# Designing a nanobody against the small subunit of molybdopterin converting factor

This site on the small subunit of molybdopterin converting factor from Actinomycetes posed a mixed chemical problem. Its helices displayed nonpolar side chains beside both acidic and basic ones, while a nearby loop offered backbone groups for hydrogen bonding. A binder had to cover the oily surface without leaving the polar groups stripped of water and unpartnered.

Target sequence: MAEPGPVSGPRVVVVTLRYYAAARAAAGVDSEKVELPAPATVADALAVGVHRHGDVLERVLRRCSYLLGEVAVHTAATAVTDGDAIDVLPPFAGG

Starting nanobody sequence: DVQLQASGGGSVQAGGSLRLSCVASQNVEDFLSVGWYRQVPGSQRERVALILGPLIKYAGSVEGRFTISRDNAKNSIYLQMNNLKPEDSAVYYCRADQQGSYWGQGTQVTVSS

Co-folded model of the target and the binder:
Amino acid sequence: MAEPGPVSGPRVVVVTLRYYAAARAAAGVDSEKVELPAPATVADALAVGVHRHGDVLERVLRRCSYLLGEVAVHTAATAVTDGDAIDVLPPFAGG
Amino acid sequence: DVQLQASGGGSVQAGGSLRLSCVASQNVEDFLSVGWYRQVPGSQRERVALILGPLIKYAGSVEGRFTISRDNAKNSIYLQMNNLKPEDSAVYYCRADQQGSYWGQGTQVTVSS
């Protein structure tokens, strides 16, 4: 049913979590899709990951940085849209 | 730099209640996660409660007795502790995570038999 005016947006957004290094080890998978009720945020997506994979992932996430597409995520309240990918990037141990 | 100020600790008889508060220097919704931890001398800090987006988790030993919440308008995180037991005695720390962890200074909870 098409509407000419504003719509409430998609009822569900699907995002991909892509896990690297220690985050991949903690999740046990390289990547996964998550379904979220709209509107959704980066924190909402990561919460699904923690629910699925448990406290080891939660501990790793504390020190991670995140990319949404190619853009750095500065706040976990950053909105996501359908088809987005979130890169989960633990800090490097070197230095 | 994020600052967290914890308060609300004190002494209470077993079975009593306390409410801990933690005020943050920025919007609490900006953090990936917020939580409460506790520590007795000589032990590691243990996670008591966590909020991560819509996910709320409790340590098994406090489930059903403690409730974590946040109030984004007041930049505050709370821990309501009911039916307190002597083994709940500890220093309680709030924590917030955003590319690293920030800790409050702690507030002492003492529960006597």

Every structure and binding effect described here was computed rather than observed. Residues are numbered sequentially along each chain, not by an antibody scheme. Each round applied one or more swaps to the parent, meaning the best design up to that point, and CDR1, CDR2 and CDR3 are the nanobody's binding loops.

1. L55T with Q99E was expected to weaken binding greatly. In the parent, binder Leu55 in CDR2 rested against target Val50, and binder Gln99 in CDR3 against target Ser65. The variant could not be placed reliably on the target. Lost nonpolar surface or added charge could have been responsible, and the parent was kept.

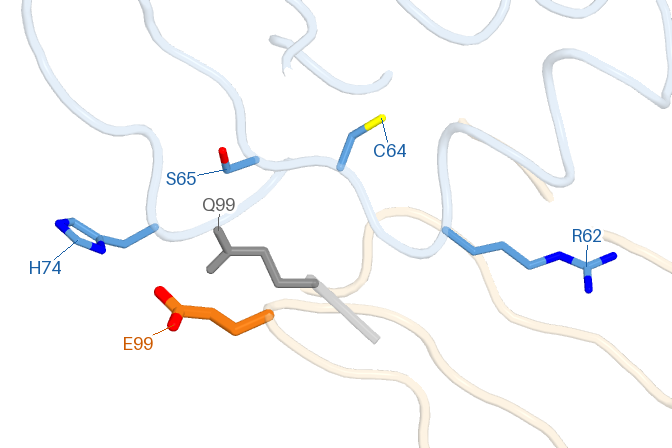
Q99E overlaid on the parent's pose, with the old side chain gray, the new one orange, and target Arg62, Cys64, Ser65 and His74 blue. In every panel, a dashed line is a polar contact in that particular model; only those that persist from model to model count as bonds in the text.

2. With R95F present, the binder's hold was predicted to loosen sharply. Binder Arg95 in CDR3 had formed a salt bridge with target Glu58 and lain against target Arg62 despite their like charges. No dependable pose emerged with phenylalanine, which suggested that the salt bridge was worth more than any relief from repulsion.

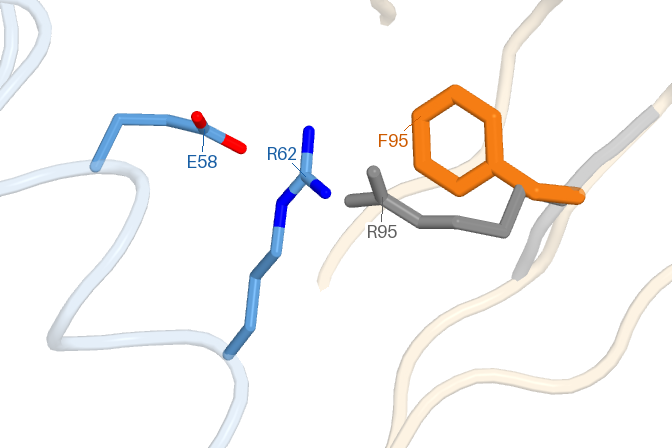
R95F beside target Glu58 and Arg62.

3. Binding was modelled for L55V, which hurt it badly and left the pose uncertain. Valine is nonpolar like leucine, but it is shorter and branches nearer the backbone. Greasiness alone therefore seemed insufficient, and the binder may have needed leucine's reach to meet target Val50.

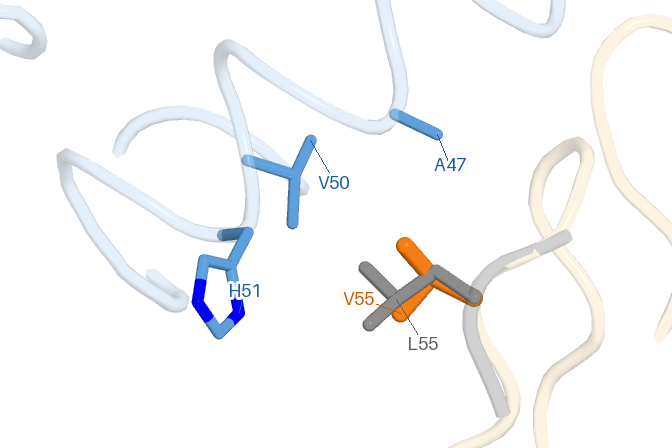
L55V with target Ala47, Val50 and His51.

4. The binder carrying G53P fell far below the parent in predicted binding. Binder Gly53 in CDR2 had only grazed target Ala43 and Asp44, and the variant had no trustworthy placement, so contacts explained little. A proline directly before binder Pro54 may have made this version of the loop too rigid.

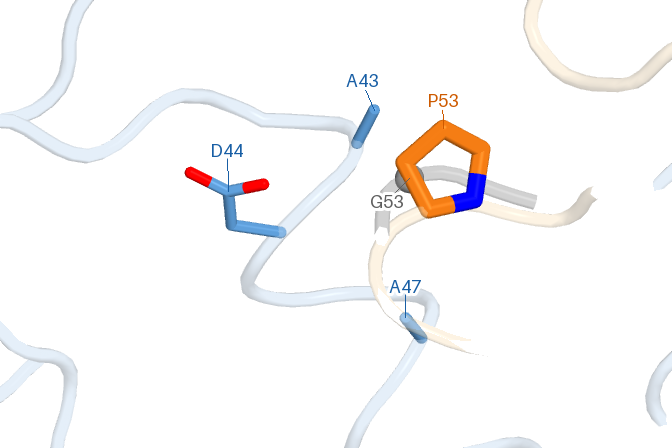
G53P superimposed on the parent's pose, near target Ala43, Asp44 and Ala47.

5. Next came D30E with L32M, and computed affinity worsened greatly. In CDR1, binder Asp30 had hydrogen-bonded to target Thr75 and, backbone to backbone, to target Ala76. Binder Leu32 had nestled among target Ala43, Leu46, Leu61 and Ala76. Both swaps preserved chemical character while adding length, so the unresolved pose hinted that shape mattered at one position or both.

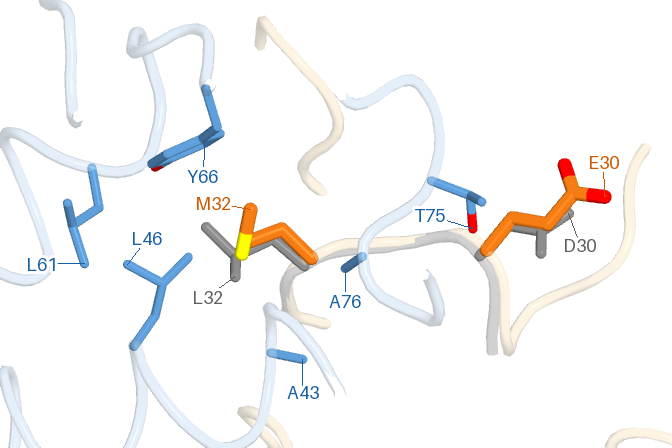
D30E and L32M among target Ala43, Leu46, Leu61, Tyr66, Thr75 and Ala76.

6. When D30M and R95Y were applied, predicted binding went down steeply. Methionine was a poor substitute in the hydrogen bond to target Thr75, and tyrosine had no positive charge to offer target Glu58. The complex was poorly defined, and the cost could not be divided between the swaps.

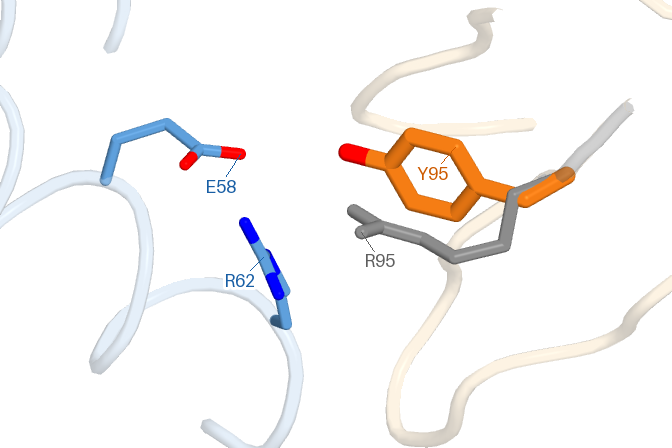
R95Y laid onto the parent's pose, with target Glu58 and Arg62.

7. L55R was expected to weaken binding severely. It put a long, charged side chain where leucine had met target Val50, and no convincing pose resulted. Taken with the valine result, this suggested that binder position 55 needed both leucine's shape and its nonpolar character.

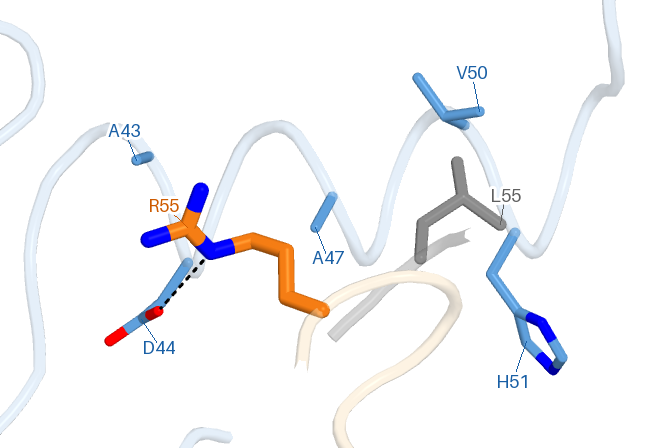
L55R near target Asp44, Ala47, Val50 and His51.

8. With G100L in place, the modelled hold loosened greatly. Binder Gly100 in CDR3 had shared a backbone hydrogen bond with target Arg62. Glycine permits close approaches and backbone angles that other residues resist, so adding a side chain may have disrupted that bond, although the new pose was too uncertain to tell.

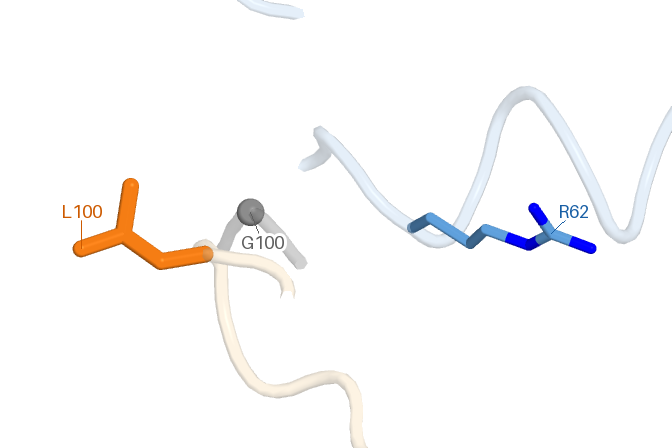
G100L next to target Arg62.

9. Binding was computed for L32Y, which hurt it severely. Binder Leu32 had occupied the nonpolar patch around target Leu46 and Leu61. Tyrosine's rigid ring and polar hydroxyl plausibly fitted that space poorly, though no reliable complex was available to confirm it.

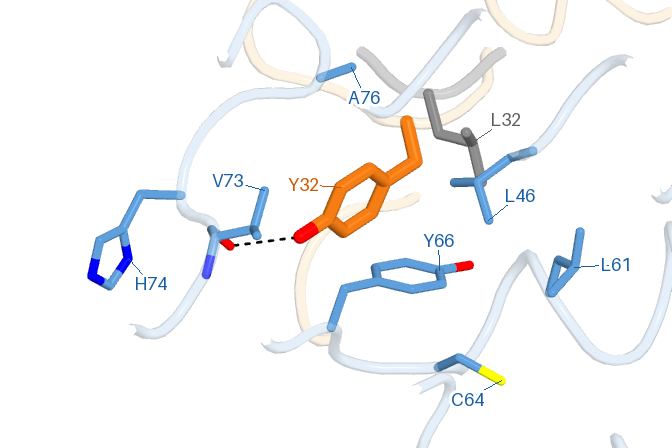
L32Y with surrounding target residues, including Leu46, Leu61, Tyr66 and Ala76.

10. The binder carrying S33K was predicted to underperform the parent by a wide margin. Binder Ser33 in CDR1 had only brushed target Glu58. Lysine might have paired with that acid, but no settled pose appeared. Its bulk, or added positive charge near target Arg62, may have interfered.

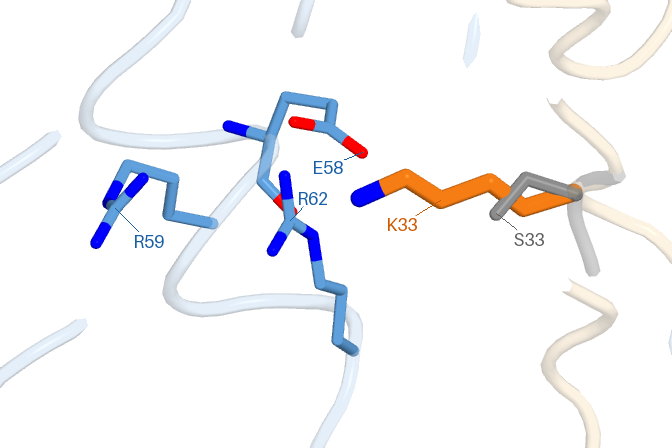
S33K overlaid on the parent's pose, with target Glu58, Arg59 and Arg62.

11. Next came L52F, and predicted affinity improved. Binder Leu52 in CDR2 had leaned on target Ala47 alone. Phenylalanine kept that contact and also reached target Leu46, Val50, Glu58 and Leu61, while binder Leu32 gained contact with target Tyr66. The broad ring apparently filled mostly nonpolar space that leucine had left open. This variant became the parent.

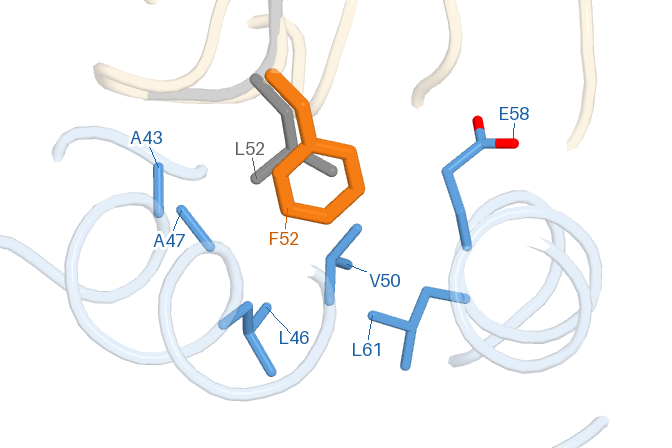
L52F among target Ala43, Leu46, Ala47, Val50, Glu58 and Leu61.

12. When D30T and S101R were applied, computed binding fell sharply. Binder Asp30 had sat against target Thr75 and bonded to the backbone of target Ala76, whereas binder Ser101 in CDR3 had scarcely met target Arg62. The variant's placement was unclear. Threonine may have disturbed CDR1, or the new arginine may have repelled the target's.

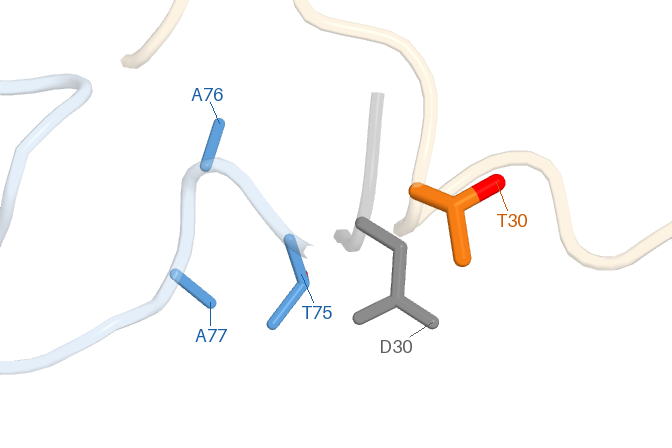
D30T beside target Thr75, Ala76 and Ala77.

13. G53V with G100D was expected to weaken binding greatly. Binder Gly53 had skimmed target Ala43, and binder Gly100 had bonded to the backbone of target Arg62. Replacing both glycines added bulk and restricted two loops at once. Either change could have explained the lack of a credible pose.

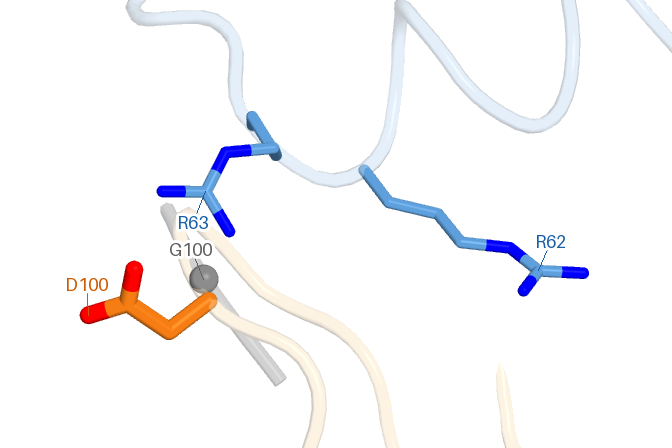
G100D with target Arg62 and Arg63.

14. With Q98L present, the binder's hold was predicted to tighten. Binder Gln98 in CDR3 had hydrogen-bonded to the backbone of target His74, whereas leucine made only glancing contact with target Arg62, His74, Thr75 and Ala76. These contacts did not explain the gain, though leucine may have been easier to remove from water. The swap was carried forward alongside L52F.

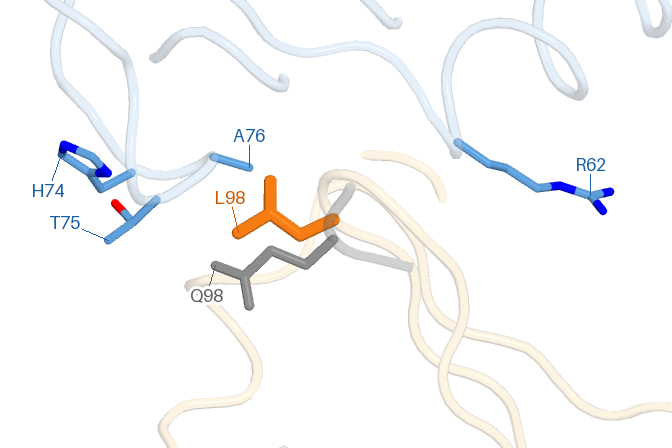
Q98L near target Arg62, His74, Thr75 and Ala76.

15. Binding was modelled for L98M, which neither helped nor hurt appreciably. Methionine settled against target Val73 and Thr75, making firmer contact than leucine had. The cost of ordering its flexible side chain may have cancelled that benefit, and the parent kept Leu98.

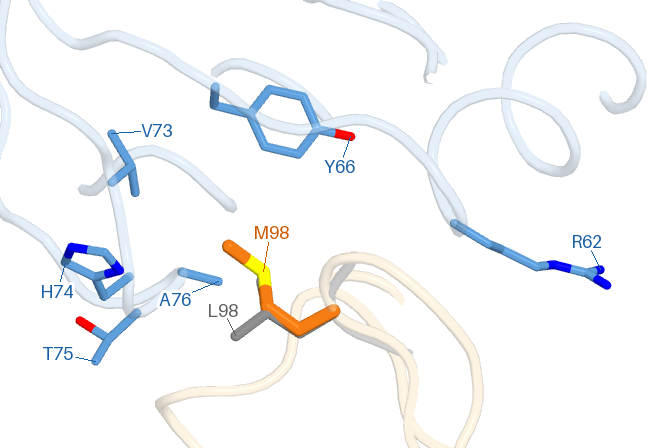
L98M with nearby target residues, including Tyr66, Val73, His74 and Thr75.

16. The binder carrying D97E fell far short of the parent in predicted binding. Binder Asp97 in CDR3 had lain against target Arg62, close to the like charge of target Glu58. Glutamate added a salt bridge to target Arg62, but the binder's framework Arg47 lost its bridge to target Asp55, and binder Arg95 lost its packing against target Arg62. The longer side chain seemed to gain one ion pair at the expense of the surrounding network.

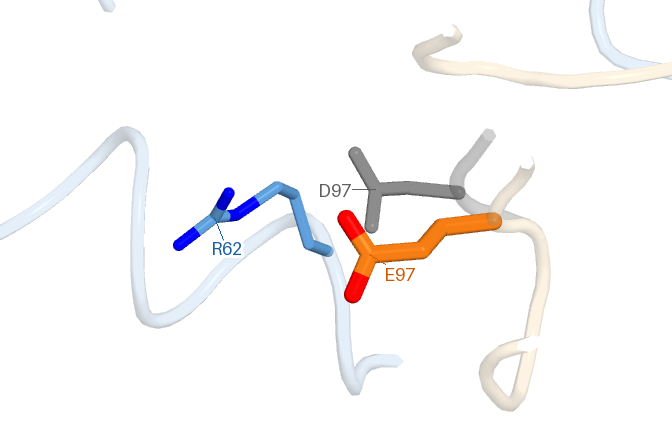
D97E beside target Arg62.

17. Next came V34M with P54S, and computed affinity improved. Binder position 34 in CDR1 made no lasting target contact as either residue. In CDR2, binder Pro54 had rested on target Ala47, whereas Ser54 hydrogen-bonded through its backbone to target Asp44. Serine has the backbone NH that proline lacks, which offered a plausible explanation, but neither swap was tested alone. Both joined the parent.

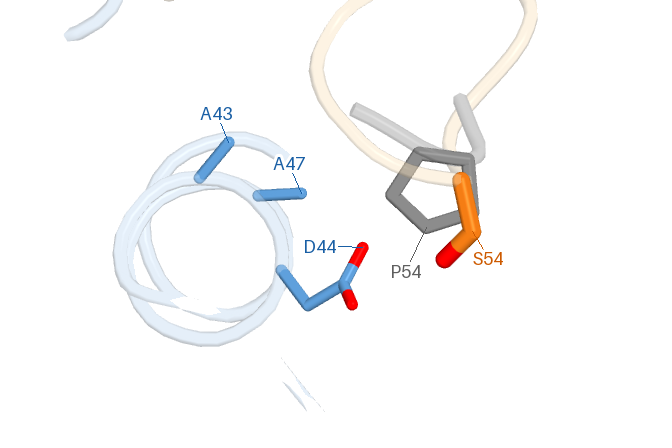
P54S with target Ala43, Asp44 and Ala47.

18. When L50Q and G53P were applied, predicted binding stayed about flat. In CDR2, binder Gln50 kept leucine's contact with target Glu58 and added a hydrogen bond, while binder Pro53 pressed against target Ala43 and Asp44, which glycine had only grazed. Binder Leu55 and Leu98 picked up target His51 and Thr75, respectively, but binder Leu32 lost target Ala43, Tyr66 and Ala76. Gains and losses appeared to balance, and the parent stood. Proline may have been tolerated here, unlike in round 4, because its neighbour was now serine, although other residues also differed.

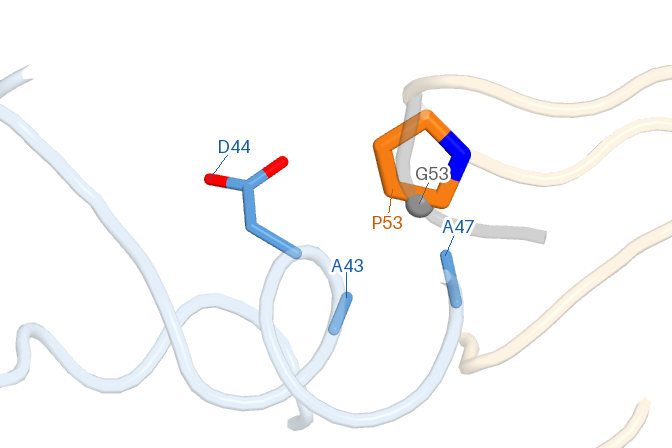
G53P alongside target Ala43, Asp44 and Ala47.

19. K57H with Q99V was expected to weaken binding greatly. Binder Lys57 in CDR2 had formed a salt bridge with target Asp55, but the shorter, mostly neutral histidine found no stable partner. Binder Gln99 had contacted target Ser65 and the backbone of target Arg62, whereas valine merely brushed target Cys64. Binder Ser54 also lost its bond to target Asp44, and binder Arg95 its bridge to target Glu58. These losses probably outweighed the separation of binder Asp97 from that same acid, and neither swap was kept.

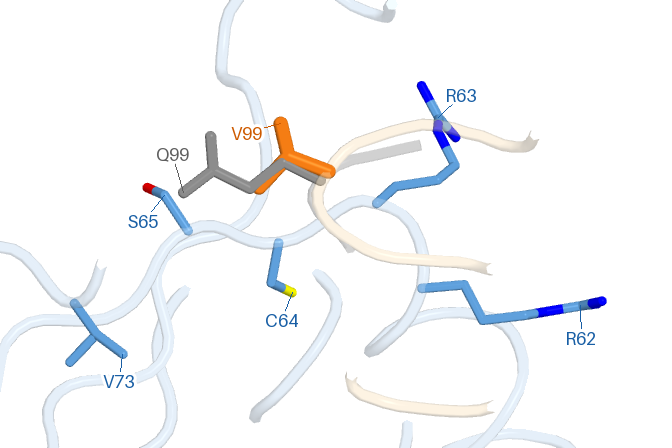
Q99V near target Arg62, Arg63, Cys64, Ser65 and Val73.

The best design was the one from round 17, which carried V34M, L52F, P54S and Q98L. It was predicted to bind far better than the starting nanobody, and its interface was modelled with confidence.

Final nanobody sequence: DVQLQASGGGSVQAGGSLRLSCVASQNVEDFLSMGWYRQVPGSQRERVALIFGSLIKYAGSVEGRFTISRDNAKNSIYLQMNNLKPEDSAVYYCRADLQGSYWGQGTQVTVSS

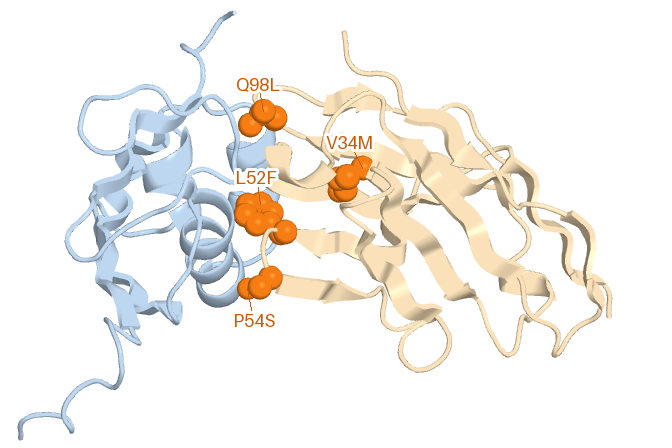
The final complex, with the target pale blue, the binder pale orange, and the side chains changed from the start as orange spheres.

On the nonpolar part of this target, the predictions favored a closely fitted set of binder side chains: Leu32 against target Leu46 and Leu61, Leu55 against target Val50, and the aromatic Phe52 contacting all three. They also favored leucine or methionine at binder position 98, and Ser54, with its backbone bond to target Asp44, in combination with binder Met34.

On the charged part, they favored keeping binder Arg47, Lys57 and Arg95 as positive partners for the target's Asp55 and Glu58. Target Arg62 was held by binder Tyr37 and Asp97 and by the backbones of binder Gln99 and Gly100, while binder Asp30 secured the target loop at Thr75 and Ala76. Binder Tyr37 and Arg47 were never varied, and Asp30, Lys57 and Gln99 changed only in paired swaps, so their individual importance remained less certain.

The predictions argued against shortening or charging binder Leu55, putting tyrosine at 32 or lysine at 33, exchanging Arg95 for an aromatic residue, lengthening Asp97, or giving Gly100 a side chain. An added contact tended to help predicted binding only when the contacts around it survived.